# A nanobody against a luciferase domain-containing protein

The target is a luciferase domain-containing protein from Actinomycetes, possibly a single domain of it.

Target sequence: MSKSLRDALAGLDGVVEARSAFKDETAYWVNGKEIAHFEGERAIDIRLTRAGIRDRRQELRADPRVRLRPTASDWLTVEFAAADEEFVVALVEAAAAVHRAPTGTIAEPPPTGSDLARRRRFH

Starting nanobody, numbered sequentially along its chain: QVQLVETGGGLVQAGGSLRLSCAASGNIQIIFHMGWFRQAPGKQRELVAAISRLGKTNYADSVKGRFTISRDNTKGSVYLQMNSLKPEDTAVYYCAADTSILGTGDYDYWGRGTQVTVSS

The predicted pose of the binder on its target:
């Protein structure tokens, strides 16, 4: 069940599965930006951006699966059951869409090794 | 701001085919759902077909098996292949786009429309 969700997320265009900059788990990256990572088995943080969240605020506030941060943030959290897989994939696709590299350019890969260690130290 | 421009309308005999195209411009990455609506004289505007960024489609019962919606997210374009056309398909066809992820049926952006006329 969570395995099929992970496969669906990794299959999104331009999405690369790699280690998270925030936790010792895998994450989903687009054009060198981390856009999603799981928070245990039943929650996922998604980087929809401040503008994306603001522009959809009514829809997002109305959905009991969505937790918005108390202050402006690029990130929201979705708490989900098995039945919510399509909703999670839709939100991650919306996040990927706003982070994709411009057409005709090469996407930045996820950071690895010392580059990833440097990012973690900037917290 | 998103702008939509339809092309491909015209006059066609019953049983014929047409392909409608819709080009989106502006901030197209925020568009989640795109669709085709139609309105015949004296009738309410109705959904013909819709497609999400993920390729999930929805069709009006009256066009299932005859019409096919498709989409190119990179170009921001949506297409409607209309086969086996009938006189009752005569209408102005509108391209529409929605930023809502769940879809509420209230589309945010609309094209000017293109006339499709199917003669018997």

None of these binders was made or assayed, and every structure and effect on binding is a prediction.

## CDR1 and CDR2 along the target's helices

The first mutant combined I30R and L54Q. In the parent, the backbone of I30 in CDR1 hydrogen-bonded to target R56, while L54 in CDR2 lay against target V89, A90 and E93. The mutant ranked far worse, and the model could not place it reliably on the target. A new positive charge near R56 and a polar amide on a largely nonpolar patch were both plausible liabilities, but their effects could not be separated.

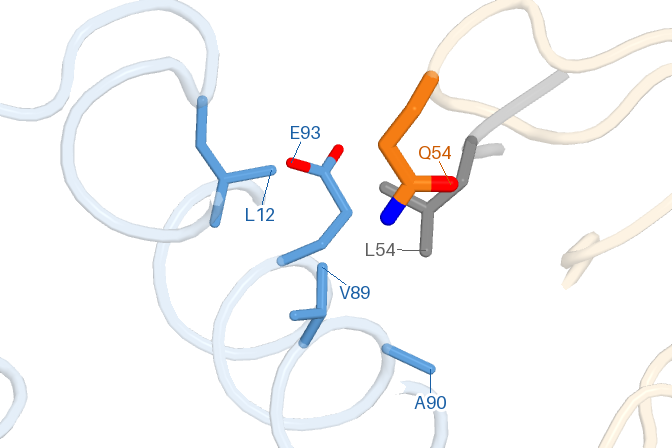
L54Q beside target L12, V89, A90 and E93, with the old side chain gray, the new one orange and the target's residues blue. Only one of the repeated predictions is pictured each time, with dashes for its possible hydrogen bonds; the description keeps to bonds found in a majority of the models.

L54F was paired with G103N, changing the same leucine along with a CDR3 glycine that had no lasting contact with the target. By the model, this mutant was much less likely to bind, and no dependable binding mode emerged. The rigid ring may have fitted poorly, or the loop may have been disturbed by asparagine; either mutation could have been responsible.

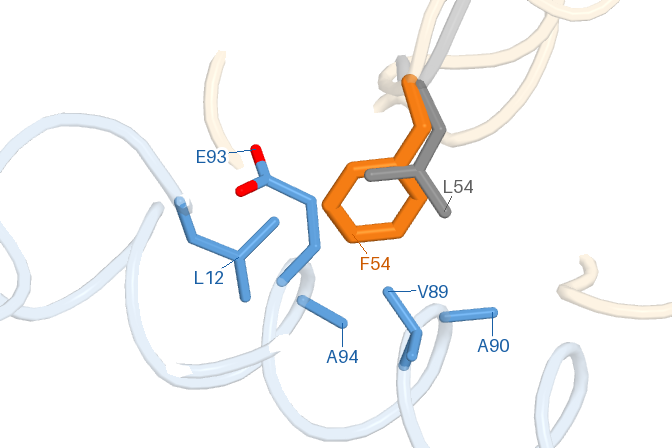
L54F laid onto the parent's pose, near target V89, A90, E93 and A94.

I30W alone put a large aromatic side chain on the residue whose backbone bonded to target R56. It ranked far worse, with no trustworthy complex predicted. Although the parent's contact ran through the main chain, the side chain evidently mattered, perhaps because it set the shape of CDR1.

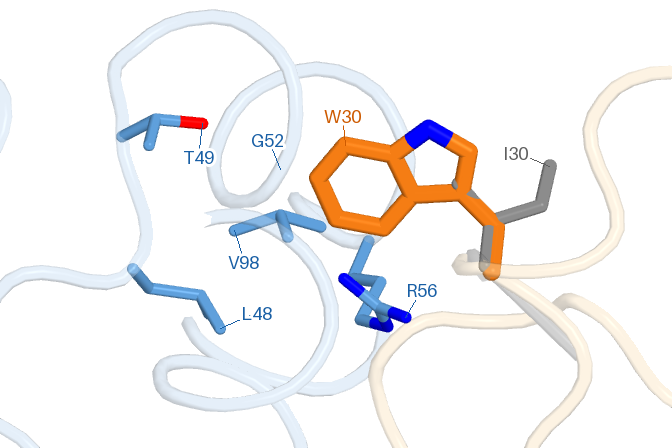
I30W superimposed on the parent's pose, with target L48, T49, G52, R56 and V98.

## The tip of CDR3 and its CDR2 neighbor

I101K changed a CDR3 residue that nestled among target R56, A90, L91 and A94 and made a backbone hydrogen bond to target E59. The model judged the mutant far less likely to bind and gave it no settled position. Lysine would have brought a charge into a mostly hydrophobic site bordered by an arginine, probably at a high cost in lost hydration.

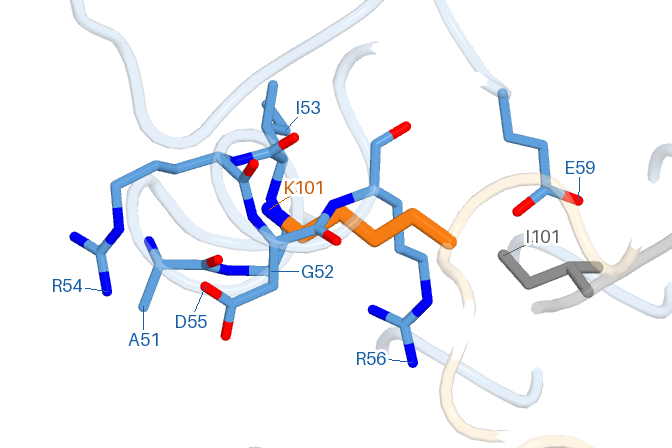
I101K laid onto the parent's pose, near target D55, R56 and E59.

L54W enlarged the leucine resting on target V89, A90 and E93, this time with no other mutation. The mutant ranked worse. Tryptophan kept those contacts and also reached target E86, but CDR1 shifted: Q29 left target V98, I30 lost its hydrogen bond to target R56, and F32 exchanged target A90 for R56. The ring could apparently be accommodated, but at the expense of the neighboring loop.

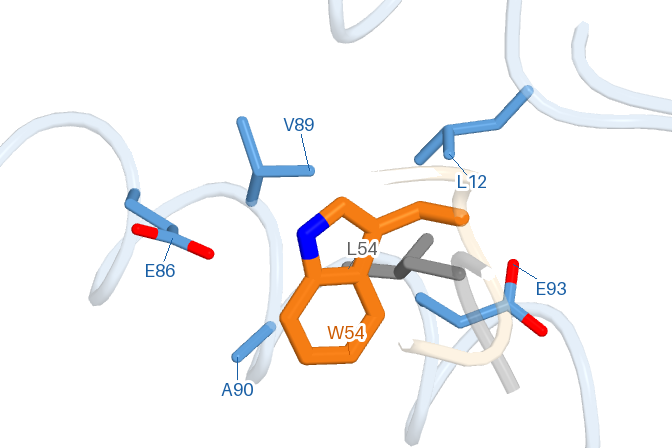
L54W with target L12, E86, V89, A90 and E93.

## CDR1 at the end of a helix

Q29T shortened the glutamine that leaned against target V98. By the model, binding became less likely. Threonine only grazed target R56 and A97, and binder L102 lost its packing against target E59. The shorter side chain probably lacked the reach to cover V98.

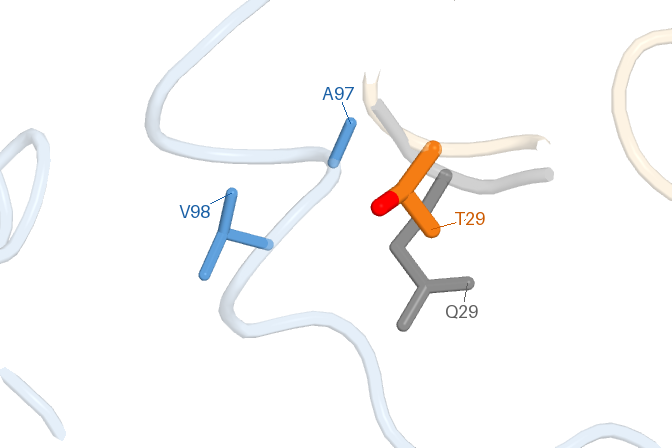
Q29T next to target A97 and V98.

Q29S replaced the same glutamine with a still smaller, unbranched residue. It too ranked worse than the parent, and serine merely brushed target A97 and V98. Taken with threonine, this suggested that glutamine was useful for its length, since a polar group alone did not stand in for it.

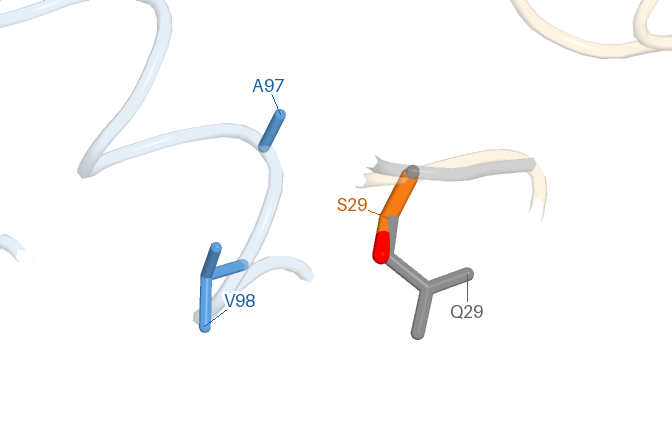
Q29S next to target A97 and V98.

## The central contacts of CDR2 and CDR3

R53F and L102F were introduced together. Binder R53 lay along target E93 and A97 and formed a salt bridge with E93, though it also sat near the like-charged target R100. Binder L102 touched target F87 and E59, bonding to the latter through its backbone. The pair ranked far worse and yielded no reliable complex. Removal of the salt bridge was a likely cause, although this mutant alone could not show it.

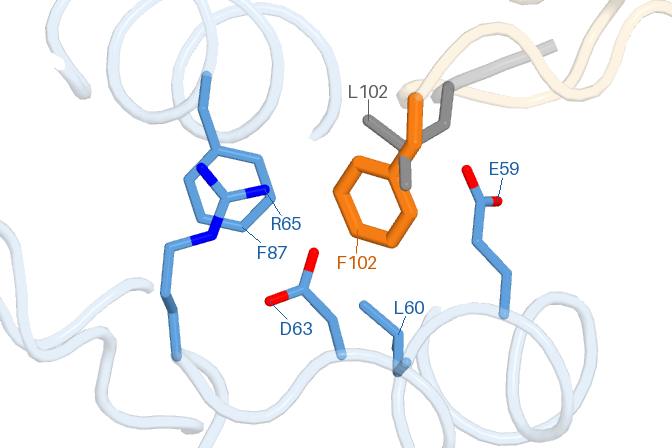
L102F among target E59, L60, D63, R65 and F87.

I101L exchanged isoleucine for its isomer in the site lined by target R56, A90, L91 and A94. The result was a mutant far less likely to bind, by the model, which could no longer dock it with confidence. Leucine matches isoleucine in size and hydrophobicity but branches one carbon farther out. Since neither leucine nor lysine was tolerated, the site appeared to select for shape as well as nonpolar character.

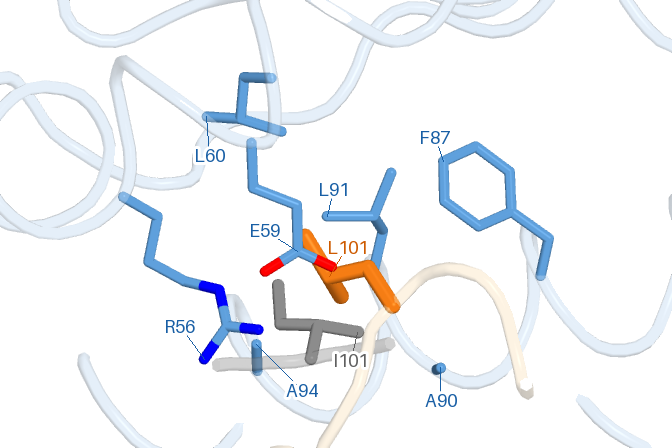
I101L with target R56, E59, L60, F87, A90, L91 and A94.

## The return strand of CDR3

Y107F removed the hydroxyl from a tyrosine that made no persistent contact with the target. The mutant ranked better and became the parent. Phenylalanine also stayed clear of the target, and framework residue T74 lost its contact with target T103. The contacts did not explain the gain, which may have come from how CDR3 folded against the nanobody.

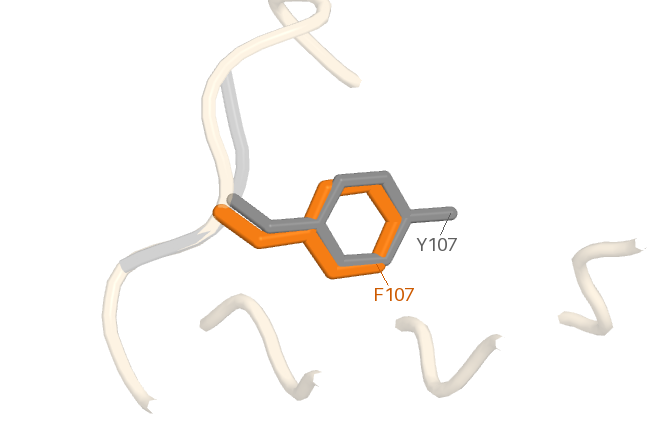
Y107F, with no target residue close enough to be drawn.

G105L added a side chain at another CDR3 position that stood apart from the target. The ranking was essentially unchanged, so the mutation was not kept. Leucine found no partner of its own, although binder I101 picked up a contact with target L48. The position seemed to have room for bulk without profiting from it.

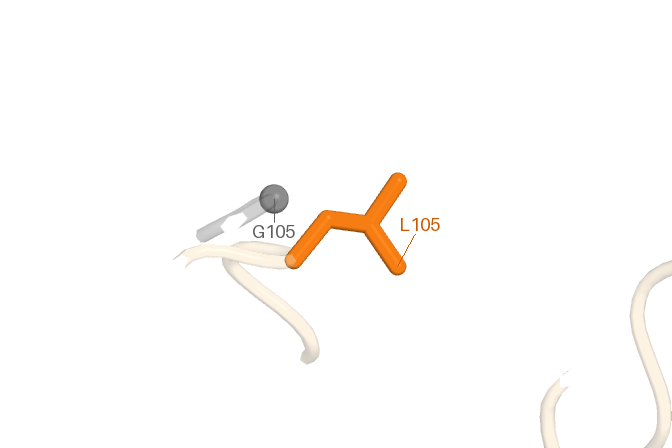
G105L, with no target residue near enough to show.

## Revisiting the CDR1 and CDR2 contacts

R53N replaced the arginine that, in this parent, lay against target E93 and paired with its charge, close to target R100. The model found this mutant far less likely to bind and offered no credible placement. Asparagine is neutral and much shorter. The outcome suggested that the salt bridge and the arginine's reach were worth more than any relief from repulsion by R100.

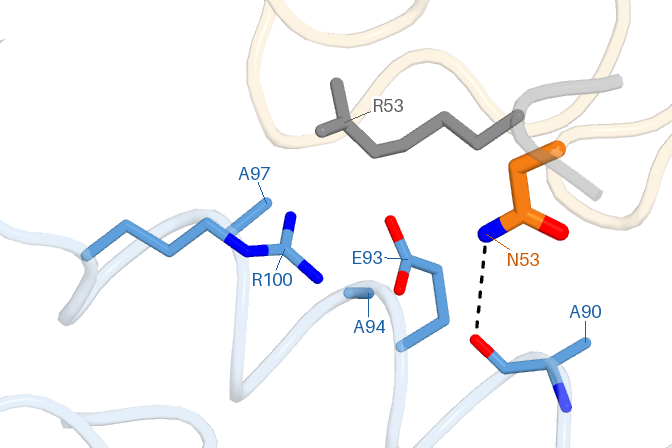
R53N facing target A90, E93, A94, A97 and R100.

I30L made a conservative change at the residue whose main chain bonded to target R56. It ranked worse. The hydrogen bond survived, but binder L102 no longer packed against target E59. As with tryptophan, the cause was not evident from position 30's own contacts; isoleucine's branching close to the backbone may have helped hold the loops in register.

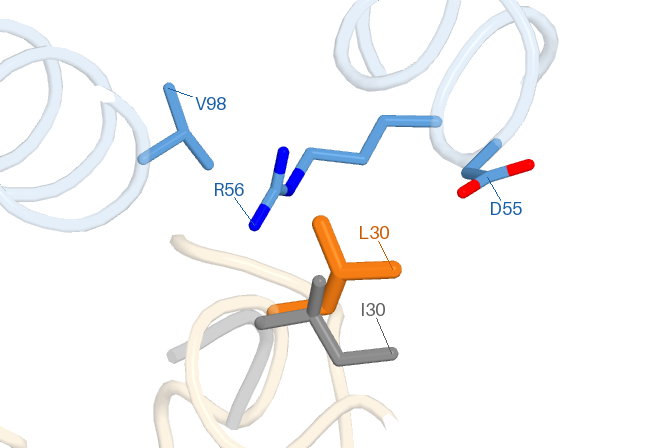
I30L near target D55, R56 and V98.

## CDR3 around the target's D55, R56 and E59

T57I was combined with L102F. Binder T57 in CDR2 had no regular partner on the target, while L102 met target F87 and E59. By the model, this mutant was about as likely to bind as the parent, which was retained. I57 stayed off the target, and F102 preserved the leucine's packing and its backbone bond to E59. Phenylalanine thus seemed acceptable here, pointing to R53F as the likelier culprit in the earlier pair.

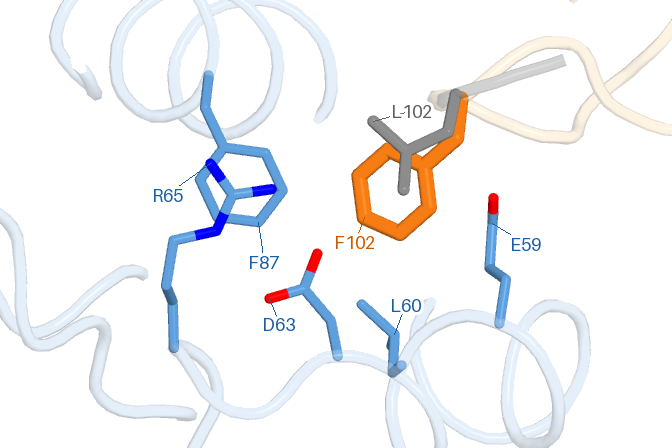
L102F beside target E59, L60, D63, R65 and F87.

S100K replaced a binder serine that hydrogen-bonded to target E59. The mutant was more likely to bind, by the model, and was carried forward with Y107F. Lysine lay against E59 in place of the hydrogen bond. No salt bridge was seen, but the longer chain and a positive charge near the acidic side chain may both have helped.

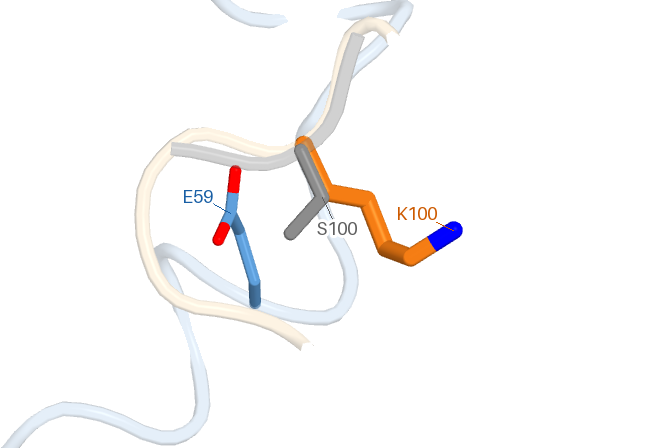
S100K alongside target E59.

I31L and G103L came next, as a pair. Binder I31 had no stable contact with the target, whereas the backbone of binder G103 in this parent hydrogen-bonded to target E59. The mutant ranked better, and both mutations were kept. Neither leucine engaged the target steadily, and the bond from position 103 disappeared. Elsewhere, binder T99 settled against target R56, and binder I101 gained target F87 while losing A94. A subtle reseating of CDR3 may have produced the gain, though neither mutation could be credited alone.

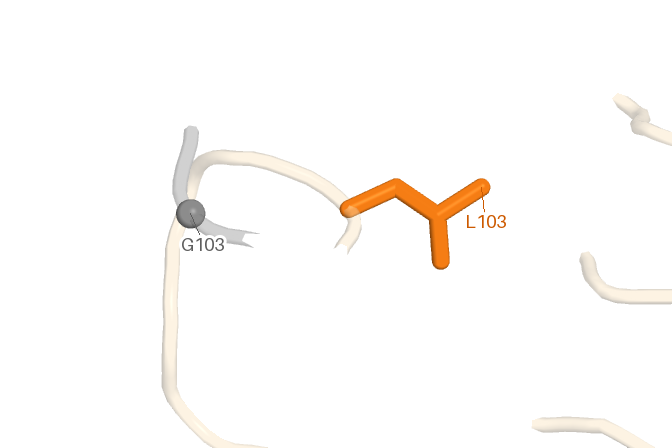
G103L, with the old binder laid onto the new pose and no target residue close enough to be drawn.

T99E placed an acid at the binder position that rested against target R56 and bonded to it through the backbone. The mutant ranked far worse. Glutamate formed no salt bridge with the arginine, lost the threonine's contacts and ended up near target D55. Repulsion between the two acids was the likely reason.

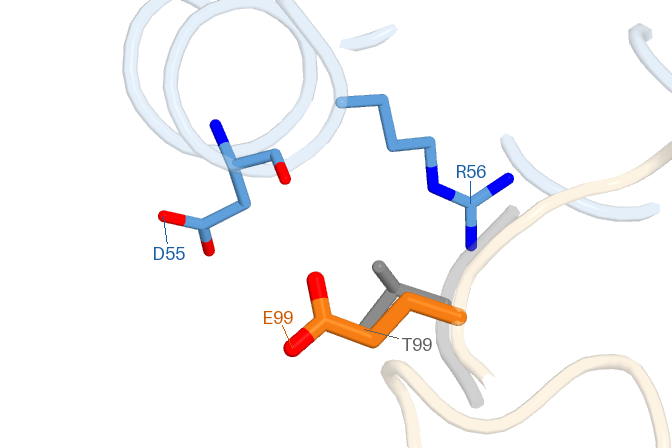
T99E with target D55 and R56.

## The complete interface

The best design carried I31L, S100K, G103L and Y107F. It ranked far better than the starting nanobody, and its interface was predicted with confidence.

Final sequence: QVQLVETGGGLVQAGGSLRLSCAASGNIQILFHMGWFRQAPGKQRELVAAISRLGKTNYADSVKGRFTISRDNTKGSVYLQMNSLKPEDTAVYYCAADTKILLTGDFDYWGRGTQVTVSS

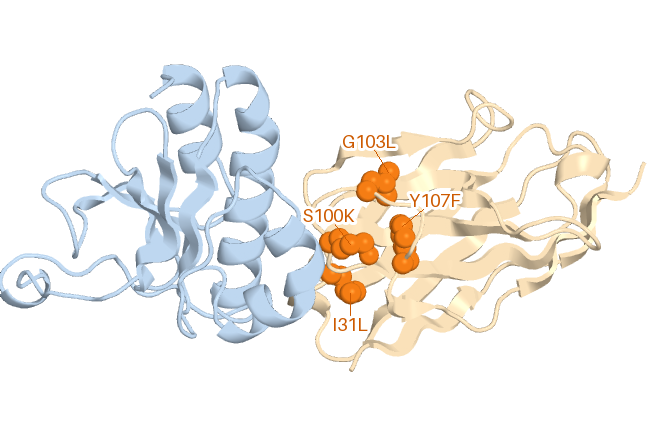
The whole final complex, with the target pale blue, the binder pale orange and the side chains that differ from the start as orange spheres.

The predictions favored a binder that anchored CDR3 against the target's R56, E59, F87 and L91. This called for isoleucine at binder position 101, where even leucine fared badly, and a hydrophobic residue at 102, either leucine or apparently phenylalanine. The backbones of both bonded to target E59. Beside them, lysine was preferred to serine at 100, and neutral threonine to glutamate at 99.

Along the helix bearing target V89, A90 and E93, the model favored leucine at binder position 54 and arginine at 53 for the salt bridge to E93. In CDR1 it preferred isoleucine at 30 and a side chain at 29 long enough to reach target V98, as glutamine was. Binder F32 against target A90 and the salt bridge from binder K56 to target E86 were also present, but were never varied.

The changes to avoid, by these predictions, were an acid near target D55, a charge or altered branching at binder position 101, loss of the arginine at 53, small residues at 29, and tryptophan at 30 or 54. The predicted gains came instead from the edge of the interface and from loop positions with no steady contact of their own, while the central hydrophobic side chains and salt bridges stayed in place.